Eighteen words could be spent on a title, but this is simply about a minibinder for a GGDEF domain protein

The target was a GGDEF domain-containing protein from Burkholderiales.

Target sequence: MHFKEANAMRQALLQASVTLRKSQYNAHHDSLTGLPNRTLFHHSIVQNLALCDRNRQELCILFIDLDGFKAVNDALGHAAGDQLLREVSQRIAKACRASDICARLGGDEFAVALIHSDLEHSRMFANQLVERVSQPYLIGGNQAEVSASIGVSHFPSTATDVDTLLHKADHAMYRAKAAGKGRVCTAT

Starting binder, 94 residues: GADDVRRAREYLAFLRGALKFFQESRANIKMSIKIVKFSMESMGRPDEAGLQYNKNMLKNVKGLIALTQRQQRIWRPKLPEAIAEYRRELAAAN

Predicted structure:
Amino acid sequence: MHFKEANAMRQALLQASVTLRKSQYNAHHDSLTGLPNRTLFHHSIVQNLALCDRNRQELCILFIDLDGFKAVNDALGHAAGDQLLREVSQRIAKACRASDICARLGGDEFAVALIHSDLEHSRMFANQLVERVSQPYLIGGNQAEVSASIGVSHFPSTATDVDTLLHKADHAMYRAKAAGKGRVCTAT
Amino acid sequence: GADDVRRAREYLAFLRGALKFFQESRANIKMSIKIVKFSMESMGRPDEAGLQYNKNMLKNVKGLIALTQRQQRIWRPKLPEAIAEYRRELAAAN
Repeated sequence: MHFKEANAMRQALLQASVTLRKSQYNAHHDSLTGLPNRTLFHHSIVQNLALCDRNRQELCILFIDLDGFKAVNDALGHAAGDQLLREVSQRIAKACRASDICARLGGDEFAVALIHSDLEHSRMFANQLVERVSQPYLIGGNQAEVSASIGVSHFPSTATDVDTLLHKADHAMYRAKAAGKGRVCTAT
Repeated sequence: GADDVRRAREYLAFLRGALKFFQESRANIKMSIKIVKFSMESMGRPDEAGLQYNKNMLKNVKGLIALTQRQQRIWRPKLPEAIAEYRRELAAAN
């Protein structure tokens, strides 16, 4: 009985399983920062909102846009911009608790879901986050600075469905930008 | 011999595990496609690259399932054949 072909097939299937597992991880995480991506963030909100609704608990969604990121890319190059995004992601993730969801949605946009959090606590968290993100960065011996504009929406007072919560957080973020940037706006 | 029986049994056990893993992976990828489509609609942002990435993984895992099932069809009859041969070897040695 000839096992050479079986052994070769076993090794090929093992390698394929490793590659497939890595590809599945990459489908849900941002390759630059390692944070959850847009897809995983959205899915996490759907699941946690259902749990919060059942258990009469609250959550807040924060949409975060970096102010001045393009200028950093223009002045210091894309490699420096990428390093800035990694460091911003670390500051945001460090502020979050294990139950919270921190994500990068693409470009200079981030999101946070604060699970079991009321609007008052979430506004305080968002303001502290603006402060932390605004502190200087040292990137390749060059000092860089950005600011953050944050929109906050709250389950259940802002809305009770995922789509409306996300859209209102996004709209509040753009109001923060229009109001002068570097600040937090709460959805209405 | 005994070694052939052991090797055939081990390979079939490996194929069962691989098939289970690939089938579970297919289910997860199908769910990811649904989530990407829903996210694109909900957040109003195109993500055709993410959608295509998941569709390509789905195609690949379907191929791996078919390949694993073909290996099972080839090797399932080889185990009883190996057992029968081993029994003939034992009888001839006595």

Every structure here was a computed model of target and binder together, so every outcome was a prediction, not a measurement.

We began with S25Q, and the predicted binding call was no change. Ser25, in the binder's first helix, lay against the target's Leu20 and hydrogen-bonded to its Gln24, and the longer glutamine did the same. Some contacts came and went further along the helix, with no net benefit. The baseline, our best design so far, remained the starting sequence.

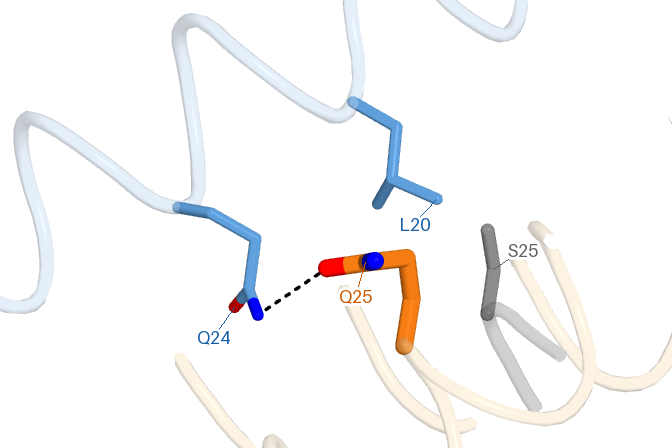
S25Q beside target Leu20 and Gln24, with the old side chain in gray, the new one in orange and target residues in blue. Only one of the repeated predictions is pictured each time, with dashes for its possible hydrogen bonds; only those that persist from model to model count as bonds in the text.

The computed outcome of S42Q was no real change in binding. The binder's Ser42, late in the first helix, had touched target His42 and hydrogen-bonded to target Asp163. Glutamine gave up both and only grazed target His167, which suggested that the serine's contacts were dispensable. The baseline stayed.

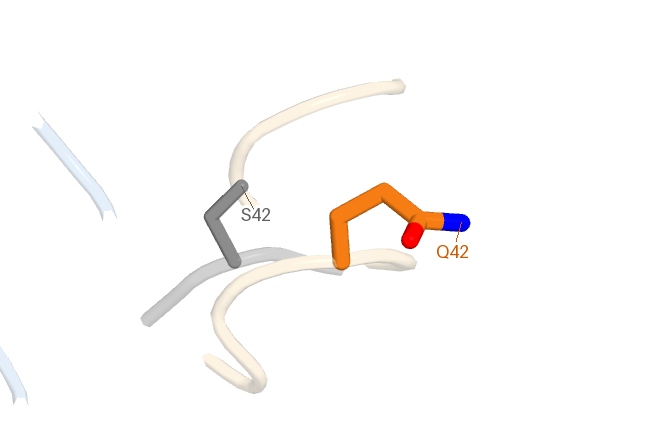
S42Q, with the old binder laid onto the new pose and no target residue near enough to draw.

With R45Y, the binder's predicted affinity rose. Position 45 sat in the loop after the first helix. Arginine there made a salt bridge to target Glu109, but it also put a positive charge right beside target Arg38. Tyrosine kept the contact with Arg38 and hydrogen-bonded to target Asp170. A neutral ring can lie against an arginine without repelling it, and that relief plausibly outweighed the lost salt bridge. This mutant became the baseline.

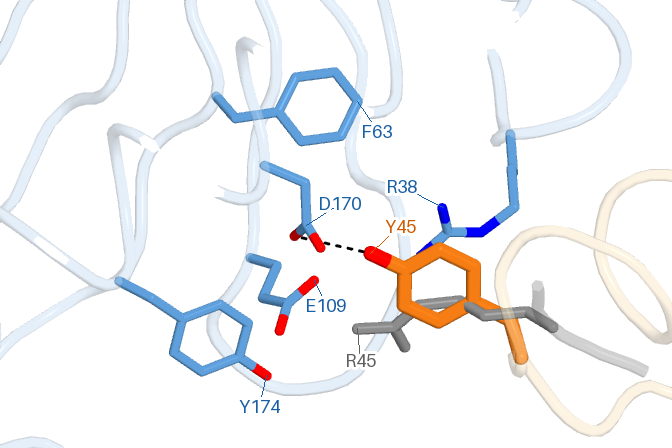
R45Y among target Arg38, Phe63, Glu109, Asp170 and Tyr174.

What V61L did, basically, was leave predicted binding as it was. Val61, in the binder's second helix, rested against target Leu20. Leucine was bigger and just as hydrophobic, yet it made only a glancing contact there, so extra size did not mean a closer fit. We kept the valine.

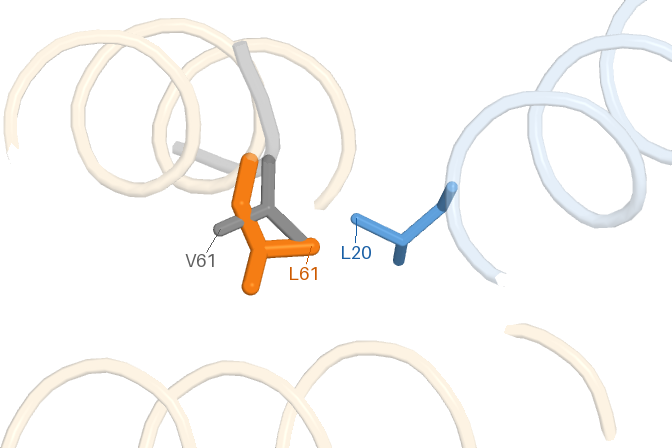
V61L next to target Leu20.

Carrying Y11V and M43Y together, the binder was predicted to be far weaker than the baseline. These edits lay near opposite ends of its first helix. Tyr11 had covered the target's Ala6, Met9 and Arg10, which the short valine hardly reached. Met43, in the current baseline, nestled against the target's Leu166, His167 and Asp170, whereas a rigid tyrosine only skimmed Arg38, Asp163 and Leu166. Both ends had loosened, so we could not divide the blame. Neither edit was kept.

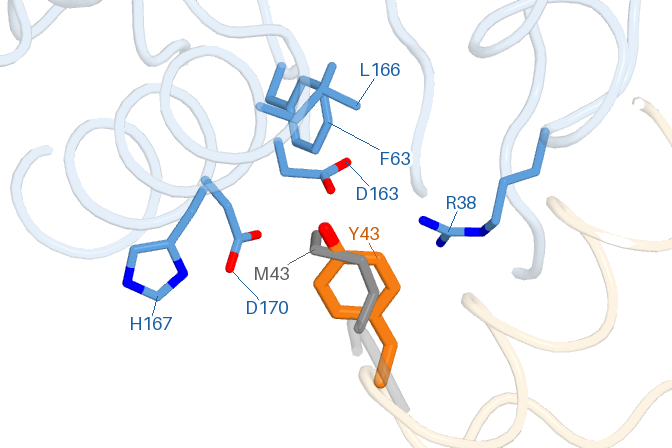
M43Y among target Arg38, Phe63, Asp163, Leu166, His167 and Asp170.

For E10R, the modelled binding call was no change. Glu10, early in the binder's first helix, only brushed the target's Arg10, and its replacement had no lasting contact with the target. Reversing a charge can matter greatly, but this one was apparently too peripheral. The baseline held.

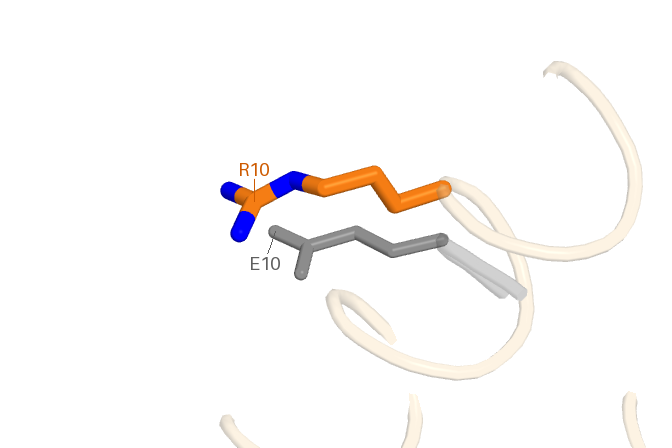
E10R, with no target residue near enough to draw.

The predicted outcome of M43V was a large loss of binding. The binder's methionine had reached the target's Leu166, His167 and Asp170, while valine managed only a faint touch on Asp163. This time position 43 had changed alone, and it showed that being hydrophobic was not enough. Given the tyrosine's poor contact earlier, the site seemed to suit a long, flexible chain. Met43 stayed.

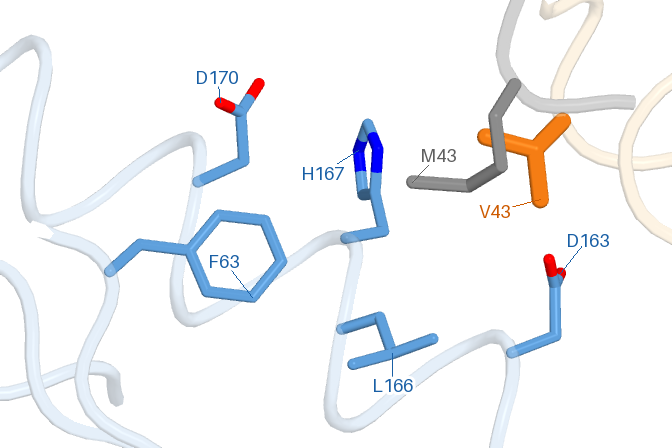
M43V with target Phe63, Asp163, Leu166, His167 and Asp170.

When the binder was modified through S32D, its computed affinity rose. Ser32, in the first helix, had hydrogen-bonded to target His28. Aspartate kept that bond, added one to target His43, and fitted against target His28 and Thr39. A carboxylate can accept hydrogen bonds on both oxygens, so bridging the histidines was a likely source of the gain. Asp32 joined Tyr45 in the baseline.

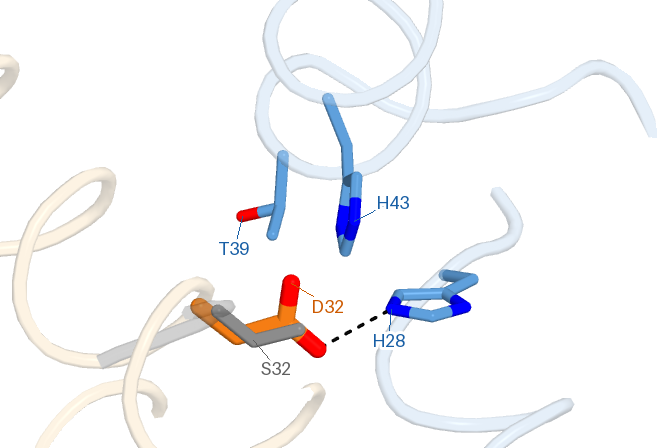
S32D with target His28, Thr39 and His43.

What A8I and Y11F did together was leave modelled binding where it stood. Near the start of the binder's first helix, Ile8 met target Phe3, just as alanine had. Phe11 covered the target's Ala6, Met9 and Arg10, just as tyrosine had, so the hydroxyl appeared unnecessary for that packing. The pair was not adopted.

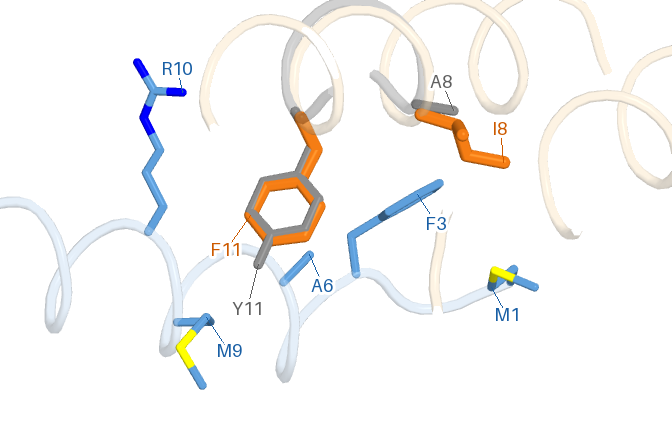
Y11F and A8I with target Met1, Phe3, Ala6, Met9 and Arg10.

Carrying Y53H, the design was predicted to bind about as well as the baseline. Tyr53, in the binder's second helix, hydrogen-bonded to the backbone of target Ser23 and leaned on that residue and target Ala27. Histidine lost the packing with Ser23 but preserved the hydrogen bond and the Ala27 contact. A smaller polar ring could evidently do much the same job, and we stayed with tyrosine.

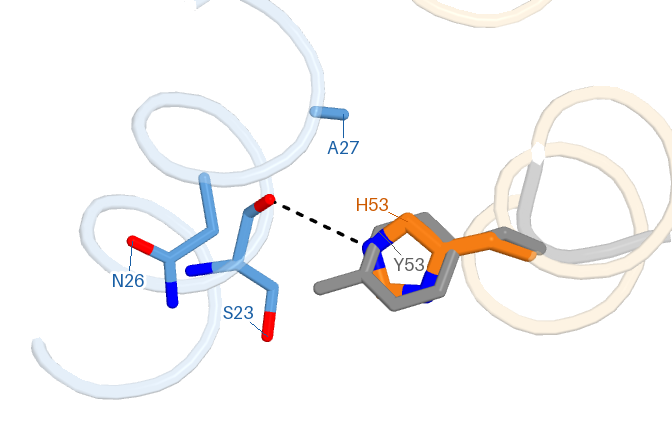
Y53H beside target Ser23, Asn26 and Ala27.

The predicted call for Y11L with Q71E was no change in binding. The binder's Leu11 held on to target Ala6 but lost the tyrosine's contacts with target Met9 and Arg10. In the second helix, Glu71 lay against target Met9 as glutamine had. The binder's Leu15 also picked up Met9, while its Leu67 let go of it. This end of the interface seemed able to rearrange at little cost, even without a ring at position 11. The baseline was unchanged.

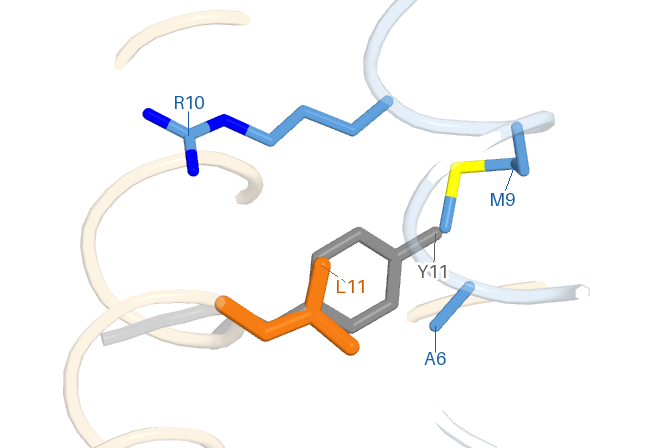
Y11L with target Ala6, Met9 and Arg10.

The computed outcome of M43R with Y45L was a loss of binding. The binder's Arg43 traded methionine's packing against target His167 and Asp170 for a salt bridge to Asp170, and brought a positive charge near target Arg38. The binder's Tyr45 had by now been hydrogen-bonding to target Arg38 and Glu109; leucine still touched Arg38 but could make neither bond. Repulsion, lost packing and lost hydrogen bonds could each have contributed. Both edits were dropped.

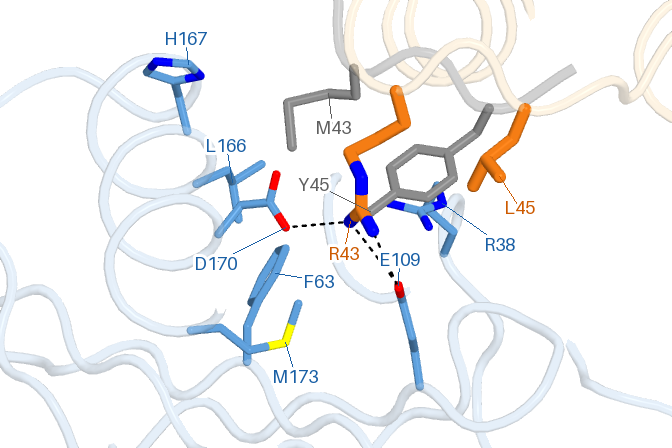
M43R and Y45L with target Arg38, Phe63, Glu109, Leu166, His167 and Asp170.

With M31R, the binder's predicted affinity held steady. Met31, in the first helix, rested on target His43, and arginine kept that contact while adding a hydrogen bond. But the binder's Asp32 lost its own bond to that histidine, and its Asn28 lost touch with it too. It looked like an exchange of partners, and the baseline kept its methionine.

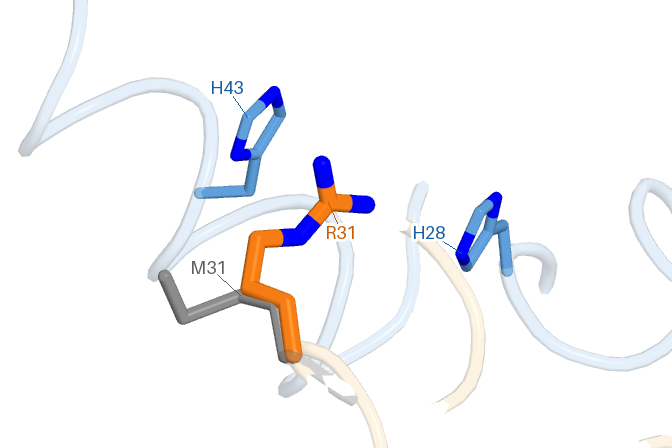
M31R near target His28 and His43.

What A8I and S39W did, basically, was boost predicted binding. The binder's Ile8 again met target Phe3, as alanine had. Late in the first helix, Ser39 had been scarcely touching target Arg38. Tryptophan spread across the target's Arg38, Phe63, Leu105 and Leu166 and hydrogen-bonded to its His42, as suits a broad hydrophobic ring with an NH donor. Its neighbors engaged more as well, binder Met43 with target Phe63 and Leu166, and binder Tyr45 with target Leu105. The contacts pointed toward the tryptophan, though this mutant could not separate the edits. Both entered the baseline.

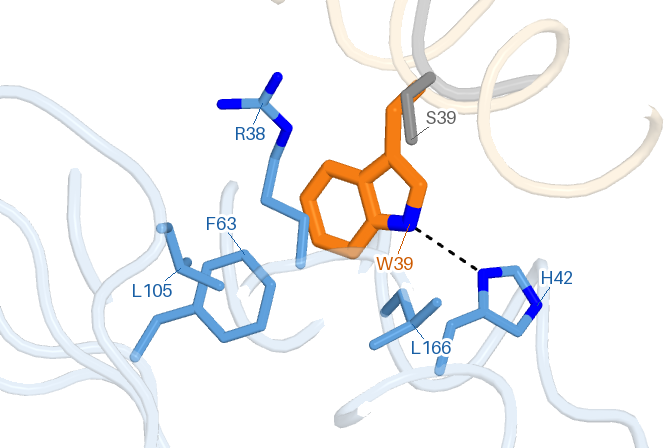
S39W among target Arg38, His42, Phe63, Leu105 and Leu166.

Carrying L64F, the binder was expected to be no stronger or weaker than the baseline. In its second helix, phenylalanine sat against target Ala16 just as leucine had. The binder's Phe22 gained a contact with Ala16, and its Leu67 with target Leu13, but these did not translate into an improvement. The spot appeared to tolerate bulk without rewarding it, and Leu64 remained.

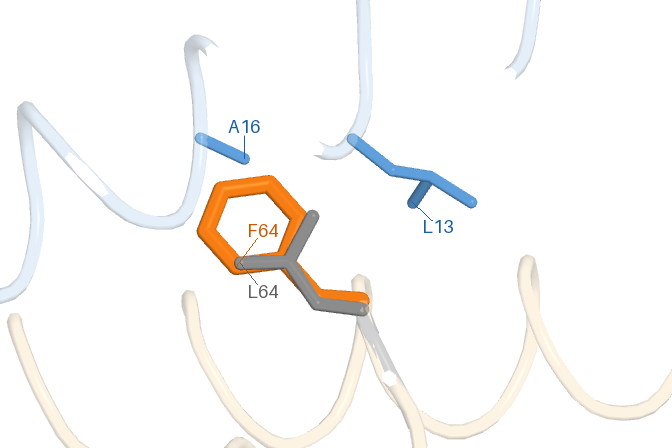
L64F beside target Leu13 and Ala16.

The modelled binding call for W39D with Y45Q was a loss. The binder's Asp39 and Gln45 both still touched target Arg38. Gone, however, were the rings' contacts with the target's Phe63, Leu105 and Leu166, their hydrogen bonds to its His42 and Glu109, and the salt bridge from binder Asp47 to Arg38. Smaller polar side chains presumably left the hydrophobic patch poorly covered, even with a negative charge beside the arginine. We kept both rings.

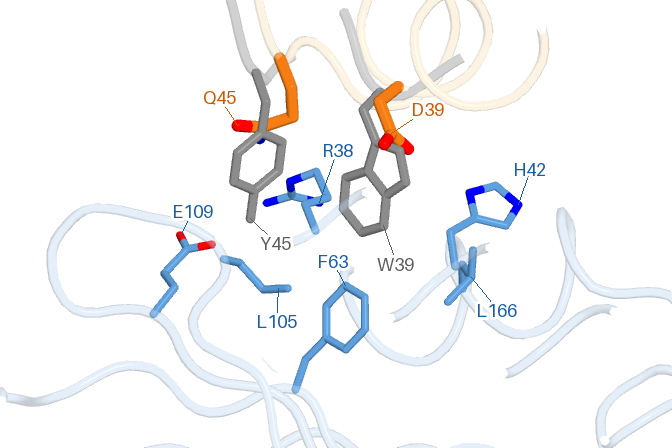
W39D and Y45Q with target Arg38, His42, Phe63, Leu105, Glu109 and Leu166.

The predicted outcome of F21H was no real change in binding. Phe21, midway along the binder's first helix, lay across the target's Ser17, Leu20 and Arg21. Histidine replaced that packing with a hydrogen bond to Ser17. On this partly polar surface the trade may have been roughly even, and the baseline stood.

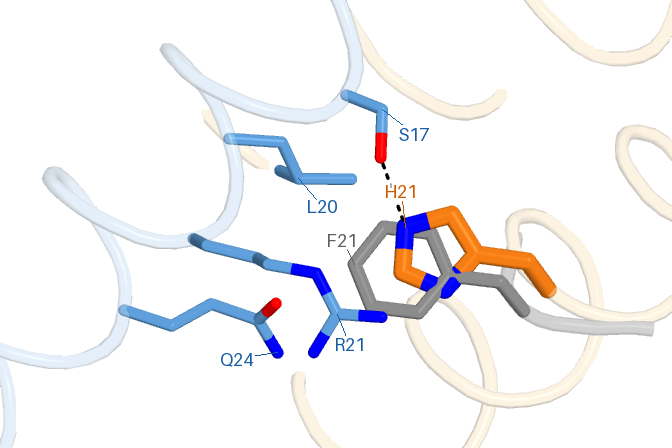
F21H with target Ser17, Leu20, Arg21 and Gln24.

When the binder was modified through W39T, its predicted affinity fell sharply. Threonine reached only target Arg38, giving up the target's Phe63, Leu105 and Leu166 and the hydrogen bond to its His42. The surroundings weakened too: binder Met43 left Phe63, binder Tyr45 left Leu105, and binder Asp47 lost its salt bridge to Arg38. Since Ile8 was still present, this isolated the importance of Trp39, which seemed both to fill the site and to support its neighbors. The contacts did not explain why this loss was larger than with W39D and Y45Q. The edit was discarded.

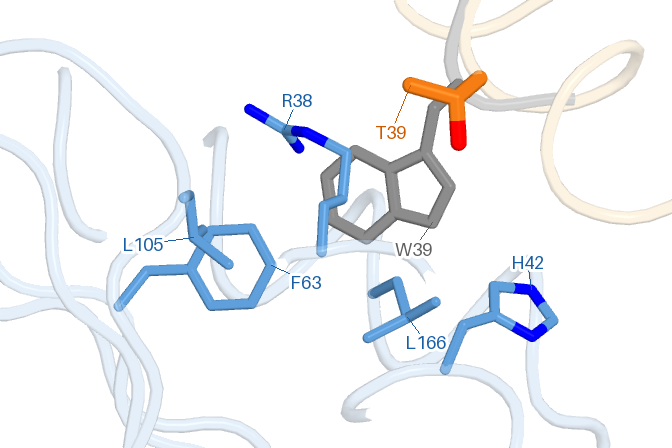
W39T among target Arg38, His42, Phe63, Leu105 and Leu166.

The best design overall therefore carried A8I, S32D, S39W and R45Y. It was predicted to bind far better than the starting design, and its interface was modelled with confidence.

Final binder: GADDVRRIREYLAFLRGALKFFQESRANIKMDIKIVKFWMESMGYPDEAGLQYNKNMLKNVKGLIALTQRQQRIWRPKLPEAIAEYRRELAAAN

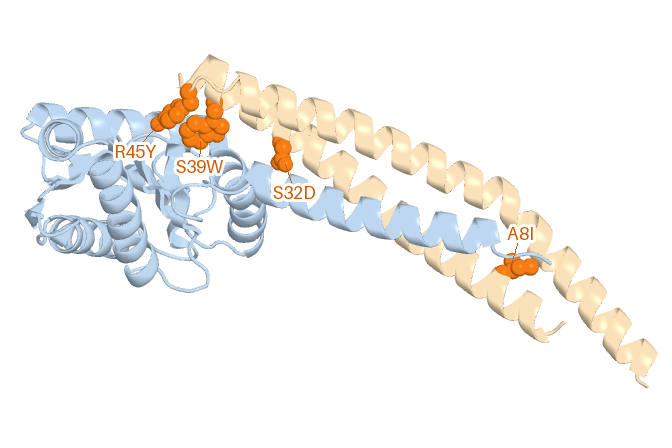
The final complex, with the target in pale blue, the binder in pale orange and side chains that differ from the start as orange spheres.

So what did this target want? Above all, the predictions favored filling the patch around its Phe63, Leu105 and Leu166. That took a large aromatic at binder position 39, where tryptophan also bonded to target His42, and a long, flexible, hydrophobic methionine at 43. They also favored a neutral, hydrogen-bonding tyrosine at binder position 45 beside target Arg38, and an aspartate at 32 between target His28 and His43.

The rest of the interface ran along the target's long first helix, met by the binder's Tyr11, Phe14, Phe21, Phe22 and second helix. That stretch accepted several substitutions without a predicted gain, and Ile8 had no demonstrated benefit of its own. What the predictions argued against was shrinking binder positions 39 or 43 and, less cleanly, placing a positive charge near target Arg38, even when a salt bridge came with it.